Client: This site poses a mixed chemical problem. Lysines and histidines give it positive or potentially positive patches, while a proline and a phenylalanine offer greasy surface close by. A binder has to serve both without stranding charge against grease. The target is an HTH arsR-type domain-containing protein, and the binder is a minibinder of 83 residues.
Target sequence: MNYESYAVKLKTITDPKRMKIIDLLSCGEMCACDILVHFDFTQPTLSHHMKILENAGFVEVMKKGKWHHYSLNQDELKVFMTEFNQLFFNSDNCICQKNNV
Starting binder sequence: GLPSKEEMKQMVMTELGFSEDDALQVAELGQDIYYNEDFTEEEVDSAVDTMAEFVFDEEYSEEQLEGVKEILRNVVRLKKAAQ

Here is the predicted structure of the unmutated complex.
Amino acid sequence: MNYESYAVKLKTITDPKRMKIIDLLSCGEMCACDILVHFDFTQPTLSHHMKILENAGFVEVMKKGKWHHYSLNQDELKVFMTEFNQLFFNSDNCICQKNNV
Amino acid sequence: GLPSKEEMKQMVMTELGFSEDDALQVAELGQDIYYNEDFTEEEVDSAVDTMAEFVFDEEYSEEQLEGVKEILRNVVRLKKAAQ
Repeated sequence: MNYESYAVKLKTITDPKRMKIIDLLSCGEMCACDILVHFDFTQPTLSHHMKILENAGFVEVMKKGKWHHYSLNQDELKVFMTEFNQLFFNSDNCICQKNNV
Repeated sequence: GLPSKEEMKQMVMTELGFSEDDALQVAELGQDIYYNEDFTEEEVDSAVDTMAEFVFDEEYSEEQLEGVKEILRNVVRLKKAAQ
């Protein structure tokens, strides 16, 4: 596990507005206009949050004509959840790799 | 105080040479920064770069984009001063 890159992913989802975006996208692909109905901010702010989520690997972006559409990156989410589980519950592969058990 | 959305739009158009539609996007971000979001100045800079890539209809010089960044950094400073 790369702790630095994983910590960046974790920090991405600590923002409550980005958590809500992920929750909305769990229902399926959405256009920016449909996401914005759920928030008090505007398209430039949504684009900022979506860029952060895309860079962290949580969201895929597609431009359909004039409008951006967003969906969760399911393959990356599976990796993220597996690594999160291993952080807490993978004692057999802990970083203390010595023959002095 | 914070300029109104229309005042900020007009300032971005007249002082920085932005189109009306793109200046409106800057003014909307300024309102969000002050009322609805908790941006750092570093996040302002990255949000402006994202607008330049994905939101603005036109292309702008680095000097024009730096002008927008400074306007929005001042919004962050105004919000902090009001707290």

Consultant: Nobody has measured binding here; the structures and the effects of every mutation alike are computed by a structure prediction model. In the modelled complex, the binder's helix 2 faces the target's loop at D40, F41 and T42 and the start of the next helix at P44 and T45. The binder's helix 3 lies nearer the target's S47, H48 and K51. The starting design is the reference until a mutant ranks above it.

Client: Take E53 first, on the binder's helix 3. Up, down, or flat: predicted binding after E53Y?

Consultant: Down. In the reference, E53 only grazes the target's K51, and Y53 makes no lasting contact with the target at all. A likely reason is the loss of a negative charge near a lysine, which a neutral tyrosine can't replace. The reference stays as it is.

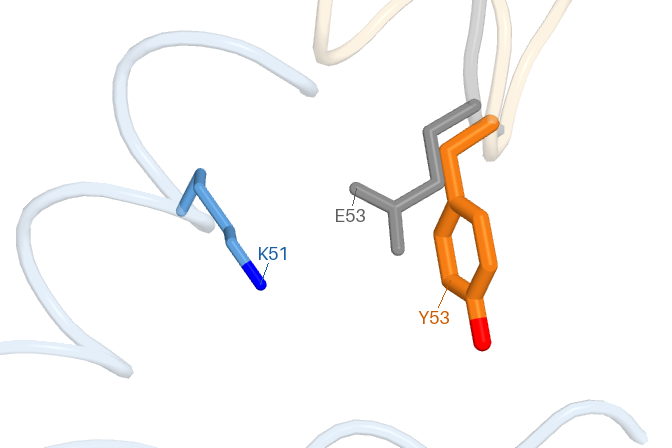
Close-up of E53Y, with the old side chain in gray, the new one in orange and the target's K51 in blue. Dashes in these pictures mark polar contacts in a single prediction; the description keeps to bonds found in a majority of the models.

Client: Next is D32, on helix 2. Would D32Y be predicted to hurt how this binder sticks to the target?

Consultant: Yes, it's predicted to hurt, and by a large margin. D32 packs against the target's F41, T42 and T45, and its side chain hydrogen-bonds to both threonines and to the backbone of T42. With Y32 the model no longer settles on a dependable placement, so there are no new contacts to trust. Tyrosine is bulkier and lacks the acid group, which probably costs that hydrogen-bonding network. The reference is unchanged.

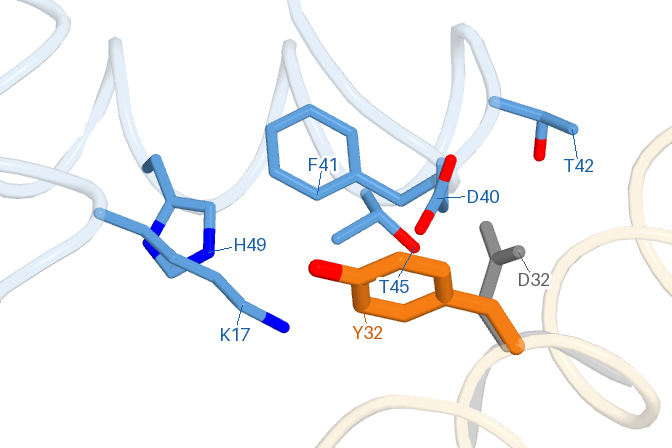
Close-up of D32Y, the mutant laid onto the reference pose, with the target's K17, D40, F41, T42, T45 and H49.

Client: E43 sits on helix 3. Is predicted binding lost with E43Y?

Consultant: Yes, predicted binding declines steeply. E43 packs against the target's H48, and the model can't place the Y43 mutant reliably. One might hope for an aromatic ring to pair with histidine, but the prediction doesn't bear that out. Losing a negative charge beside a histidine may be part of the cost. D32 and E43 both stay in the reference.

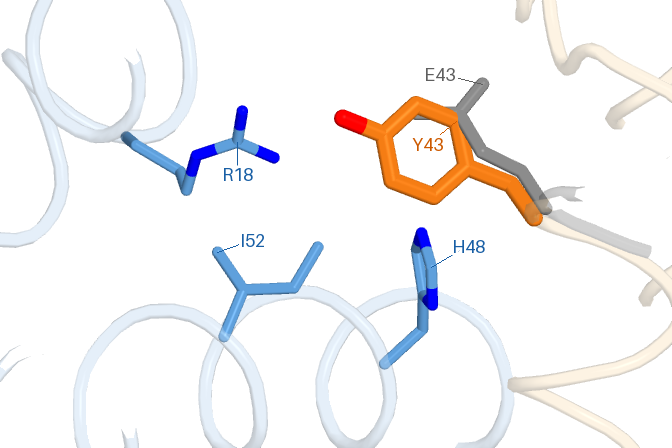
Close-up of E43Y, the mutant laid onto the reference pose, with the target's R18, H48 and I52.

Client: Back on helix 2, does Q25E leave the predicted binding affinity intact?

Consultant: No, the predicted affinity drops. Q25 packs against the target's P44, and so does E25, so the listed contacts don't explain the loss. A tentative reading is that a full negative charge gains nothing beside a nonpolar proline. The mutation is not kept.

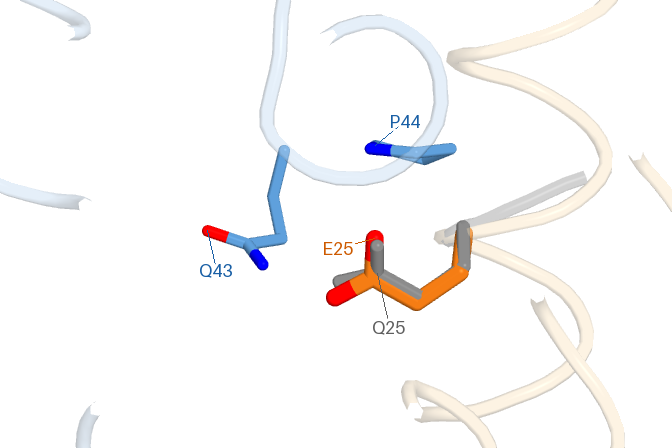
Close-up of Q25E, with the target's Q43 and P44.

Client: T50 is on helix 3, near a lysine. Relative to the reference, would T50D be expected to raise or lower predicted binding?

Consultant: Lower it, most likely. T50 packs against the target's S47 and K51, whereas D50 forms a salt bridge with K51. Elsewhere, the binder's N36 loses a hydrogen bond to the backbone of the target's D40, and A47 loses its packing on H48. The new charge pairing apparently doesn't make up for those losses. T50 remains.

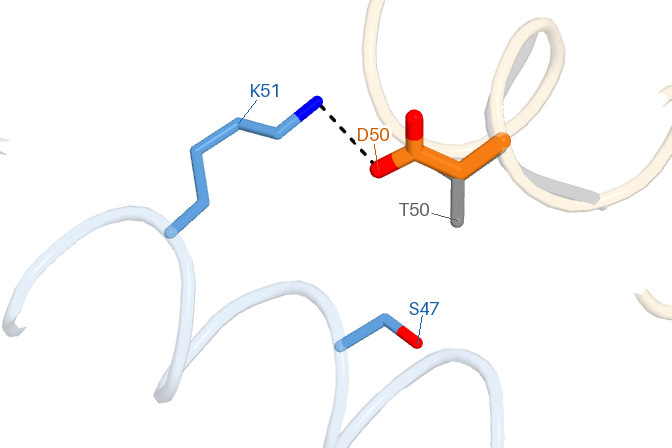
Close-up of T50D, the old binder laid onto the new pose, with the target's S47 and K51.

Client: Return to D32 with a positive charge this time. True or false: D32R is predicted to strengthen binding to the target.

Consultant: False; binding is predicted to get much weaker. The aspartate's packing on F41, T42 and T45 and its hydrogen bonds to the threonines have no dependable replacement, because the model finds no trustworthy pose for R32. Arginine can hydrogen-bond too, but it reverses the charge and is much larger. The reference keeps D32.

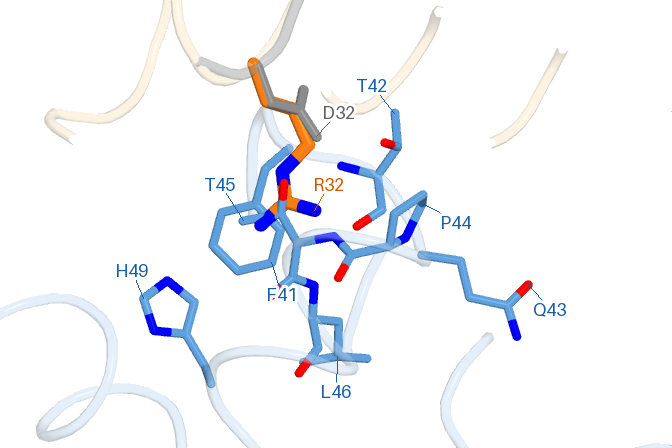
Close-up of D32R, the mutant laid onto the reference pose, with the target's F41, T42, Q43, P44, T45, L46 and H49.

Client: And a large aromatic at position 50? Up, down, or flat: predicted binding after T50Y?

Consultant: Down, and far down. The threonine's packing on the target's S47 and K51 gives way to a mutant whose placement the model can't pin down. Tyrosine is much larger than threonine, so crowding is a plausible cause. T50 stays.

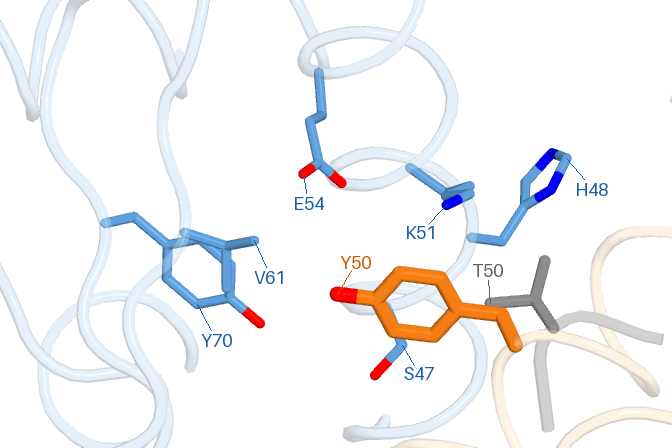
Close-up of T50Y, with the target's S47, H48, K51, E54, V61 and Y70.

Client: Histidine is smaller than tyrosine or arginine and still polar. Would D32H be predicted to hurt how the binder sticks?

Consultant: Yes, it's predicted to hurt badly. Once more, D32's contacts with F41, T42 and T45 have no reliable successor in the model. Histidine can form hydrogen bonds, but it lacks aspartate's negative charge, which may be what this position needs. The reference doesn't change.

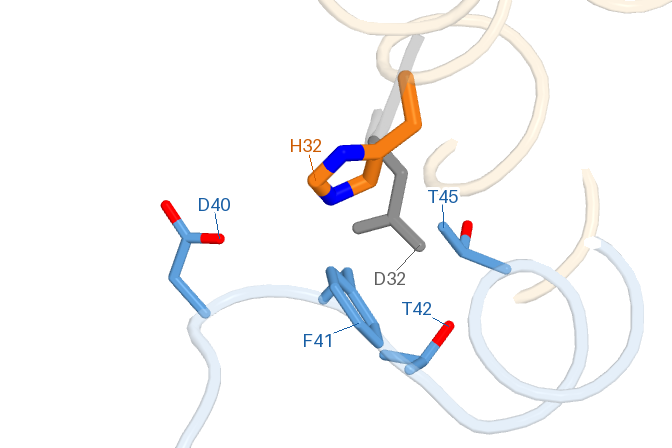
Close-up of D32H, with the target's D40, F41, T42 and T45.

Client: L29 is a greasy residue on helix 2. Is predicted binding lost with L29K?

Consultant: Yes, predicted binding falls sharply. L29 packs against the target's P44, a nonpolar match, and the model has no firm placement for the K29 mutant. Putting a charged side chain where leucine meets proline probably spoils that match. Leucine stays.

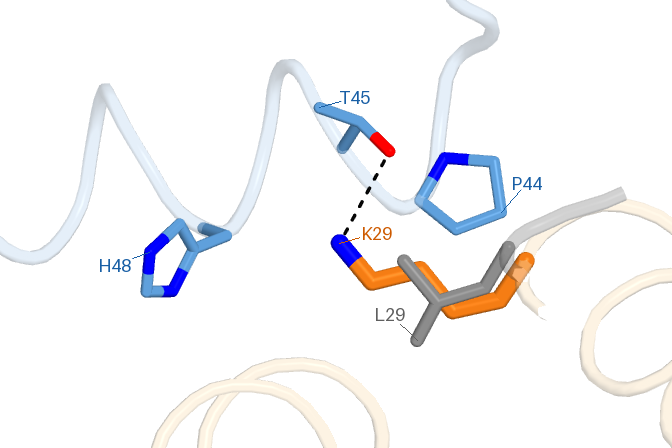
Close-up of L29K, with the target's P44, T45 and H48.

Client: E37 lies in the loop after helix 2. Does E37R leave the predicted affinity intact?

Consultant: No, the predicted affinity drops a long way. E37 forms a salt bridge with the target's K17, hydrogen-bonds to H49 and packs on K17 and T45. R37 has no reliable pose. Arginine would set a positive charge near a lysine, so repulsion in place of attraction is the likely problem. E37 is retained.

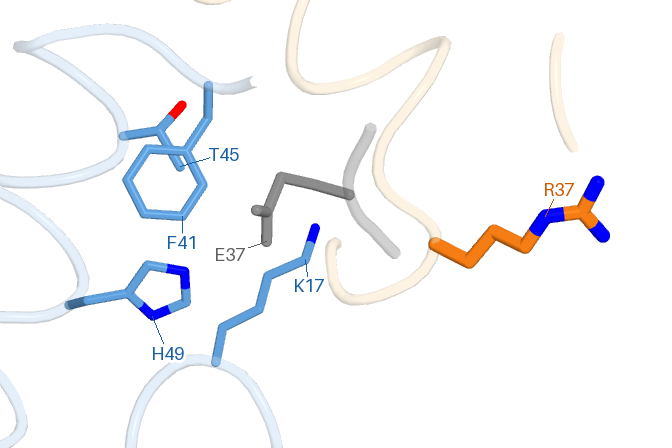
Close-up of E37R, the mutant laid onto the reference pose, with the target's K17, F41, T45 and H49.

Client: F54 is an aromatic near the end of helix 3. Relative to the reference, would F54E be expected to raise or lower predicted binding?

Consultant: Raise it, most likely. F54 packs against the target's K51 and H68, while the binder's new E54 forms a salt bridge with K51. There are costs: it sits near the target's own E54, a like charge, and the binder's Q25 loses its packing on P44. Pairing opposite charges at K51 probably outweighs them. F54E is carried forward, and the reference now includes it.

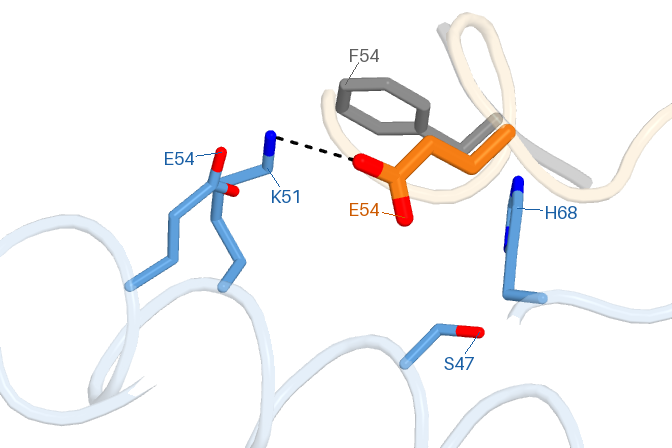
Close-up of F54E, with the target's S47, K51, E54 and H68.

Client: On that new reference, try removing the side chain at 37 instead of reversing its charge. True or false: E37A is predicted to strengthen binding.

Consultant: False; binding is predicted to get weaker, though less drastically than with E37R. The salt bridge to K17 and the hydrogen bond to H49 disappear, and A37 only brushes K17 and T45. Q25 regains its packing on P44, which evidently isn't enough. Alanine is small and uncharged, so it can't answer the lysine. E37 stays.

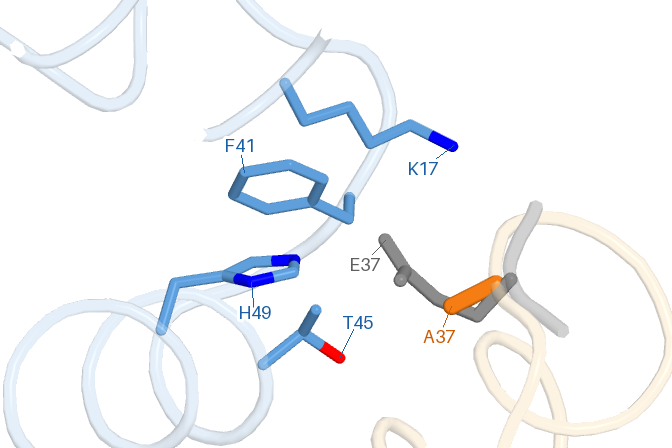
Close-up of E37A, with the target's K17, F41, T45 and H49.

Client: Now a mutation at 32 that keeps the acid but lengthens the side chain. Up, down, or flat: predicted binding after D32E?

Consultant: Down, though not as far as with tyrosine, arginine or histidine. E32 keeps the hydrogen bonds to T42 and T45 and the packing on F41 and T42, but loses the packing on T45. On helix 3, the binder's S46 and T50 gain hydrogen bonds to K51, and E54 gains one to H68, while A47 loses its packing on H48 and T50 its packing on S47 and K51. The extra length probably fits less well. D32 stays.

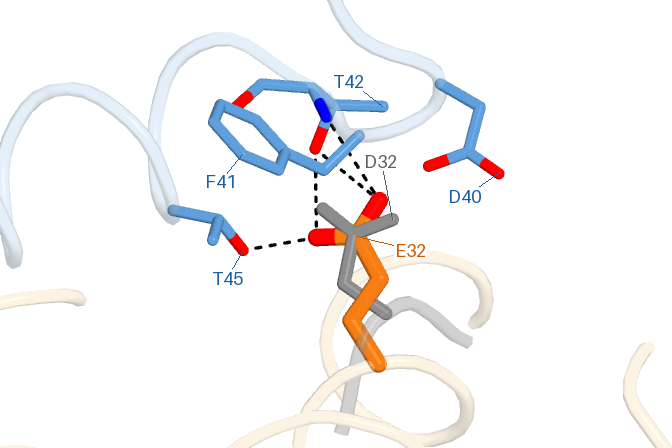
Close-up of D32E, with the target's D40, F41, T42 and T45.

Client: Position 25 again, with a greasy residue. Would Q25V be predicted to hurt how this binder sticks?

Consultant: No, the prediction shows no real effect. In the current reference Q25 just skims the target's Q43 and P44, while V25 packs against P44. Nonpolar valine suits proline, but the added contact brings no predicted gain. The reference keeps Q25.

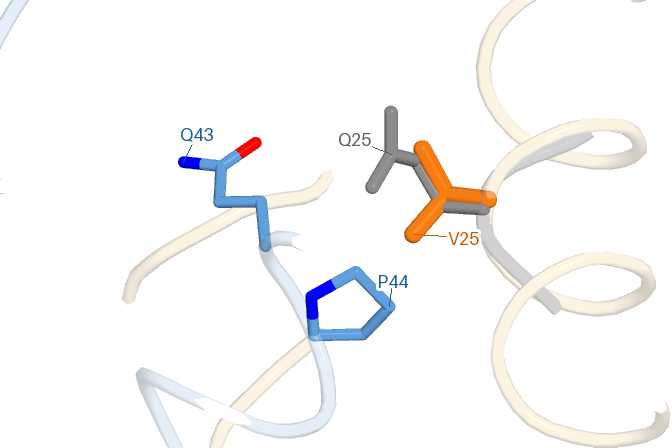
Close-up of Q25V, with the target's Q43 and P44.

Client: What about a small, neutral, polar residue at 32? Is predicted binding lost with D32T?

Consultant: Yes, predicted binding declines by a large margin. The hydrogen bonds and packing that D32 makes with F41, T42 and T45 give way to a mutant the model can't position with any assurance. Threonine is close to aspartate in size and can hydrogen-bond, so the missing negative charge is the likelier cause. D32 stays.

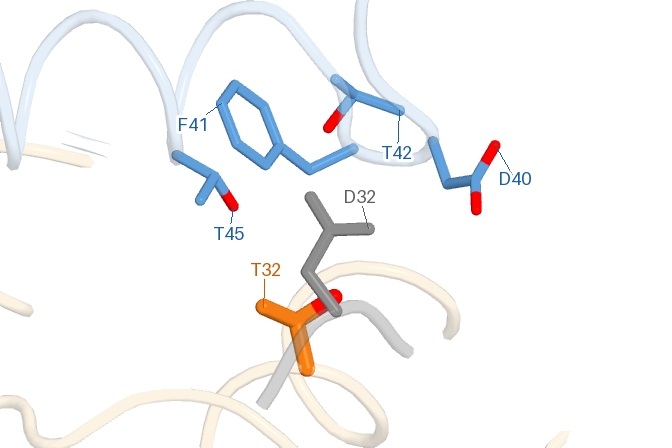
Close-up of D32T, with the target's D40, F41, T42 and T45.

Client: N36 is at the end of helix 2. Does N36L leave the predicted affinity intact?

Consultant: No, the predicted affinity actually increases. In the current reference, residue 36 offers only a hydrogen bond from its backbone to the target's K17. L36 keeps that bond, and its side chain packs on D40 and F41. A greasy leucine beside a phenylalanine is a sensible match and probably accounts for the gain. N36L joins F54E in the reference.

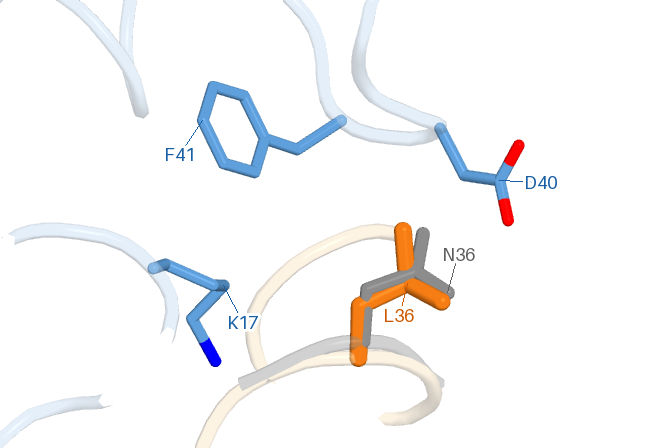
Close-up of N36L, with the target's K17, D40 and F41.

Client: With both in place, consider E28 on helix 2. Relative to the reference, would E28Q be expected to raise or lower predicted binding?

Consultant: Neither; predicted binding stays essentially unchanged. E28 packs against the target's T42, and Q28 does the same. The two side chains are similar in size, and the glutamate's charge has no listed partner on the target, so losing it probably costs little. E28 stays.

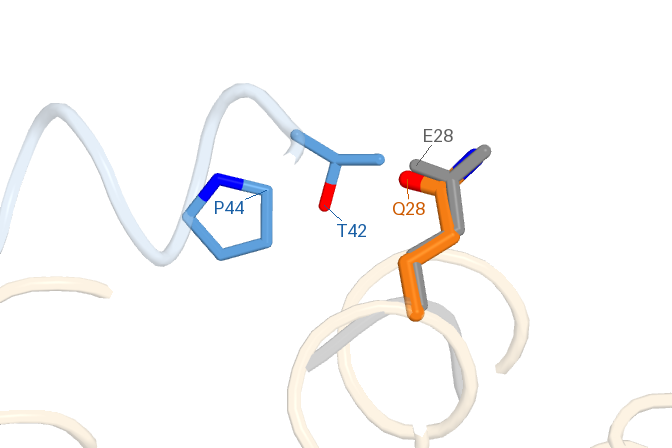
Close-up of E28Q, with the target's T42 and P44.

Client: P3 is in the loop near the start of the chain. True or false: P3M is predicted to strengthen binding to the target.

Consultant: False; binding is predicted to be essentially unchanged. Neither P3 nor M3 keeps any steady contact with the target, so there is little at the interface for the mutation to alter. The reference keeps P3.

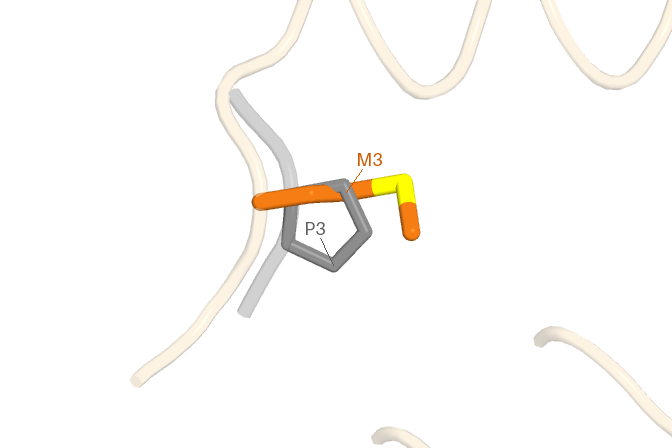
Close-up of P3M, with no target residue close enough to be drawn.

Client: T40 is in the loop before helix 3. Up, down, or flat: predicted binding after T40S?

Consultant: Flat. Like P3, T40 has no steady contact with the target, and S40 has none either. Serine is also a small, polar stand-in for threonine. The reference keeps T40.

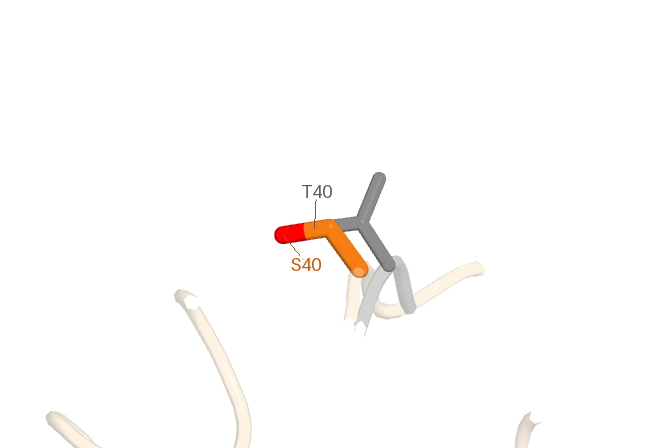
Close-up of T40S, with no target residue close enough to be drawn.

Client: Which design stands as the overall best, then?

Consultant: The one carrying F54E and N36L, which is predicted to bind far better than the starting design. Each mutation ranks as an improvement when added, N36L with F54E already present.
Final binder sequence: GLPSKEEMKQMVMTELGFSEDDALQVAELGQDIYYLEDFTEEEVDSAVDTMAEEVFDEEYSEEQLEGVKEILRNVVRLKKAAQ

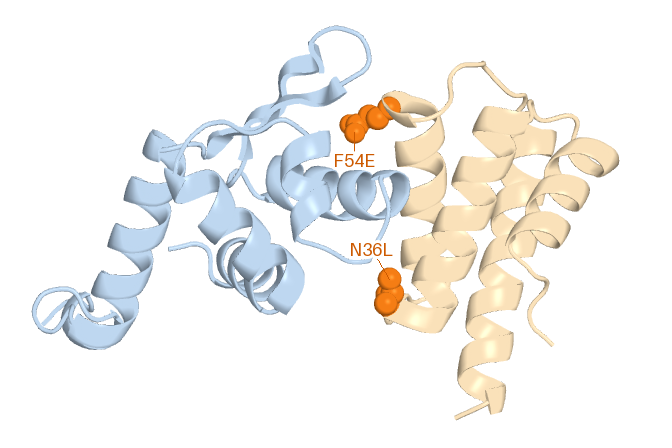
The whole final complex, with the target in pale blue, the binder in pale orange and the side chains that differ from the start as orange spheres.

Client: So what does this target want from a binder?

Consultant: The predictions favor acids placed opposite its basic residues and its threonines, with greasy side chains kept for F41 and P44. Position 32 gives the clearest lesson. Aspartate serves T42 and T45 best, glutamate is a weaker substitute, and all four replacements without an acid fare far worse. Position 37 also wants its glutamate, facing K17 and H49: alanine loses ground, and arginine loses much more.

Around K51, a glutamate at 54 is favored over phenylalanine, and E53 is better kept than changed to tyrosine. In the final model both glutamates form salt bridges with K51. An acid isn't welcome everywhere near that lysine, though: at 50, threonine outranks aspartate and far outranks bulky tyrosine. At 43, glutamate against H48 is strongly preferred to tyrosine, though that is the only replacement tried.

For the greasy surface, leucine at 36 suits F41, and leucine at 29 suits P44 far better than lysine does. Position 25, also near P44, accepts glutamine or valine equally but does worse with glutamate. Position 28 tolerates losing its charge, and positions 3 and 40, away from the interface, look indifferent to the mutations tried.

What to avoid, then, is positive charge at 29, 32 or 37, tyrosine at 32, 43, 50 or 53, and any loss of the acid at 32. These remain computed preferences, and whether the final design binds at all is still unknown.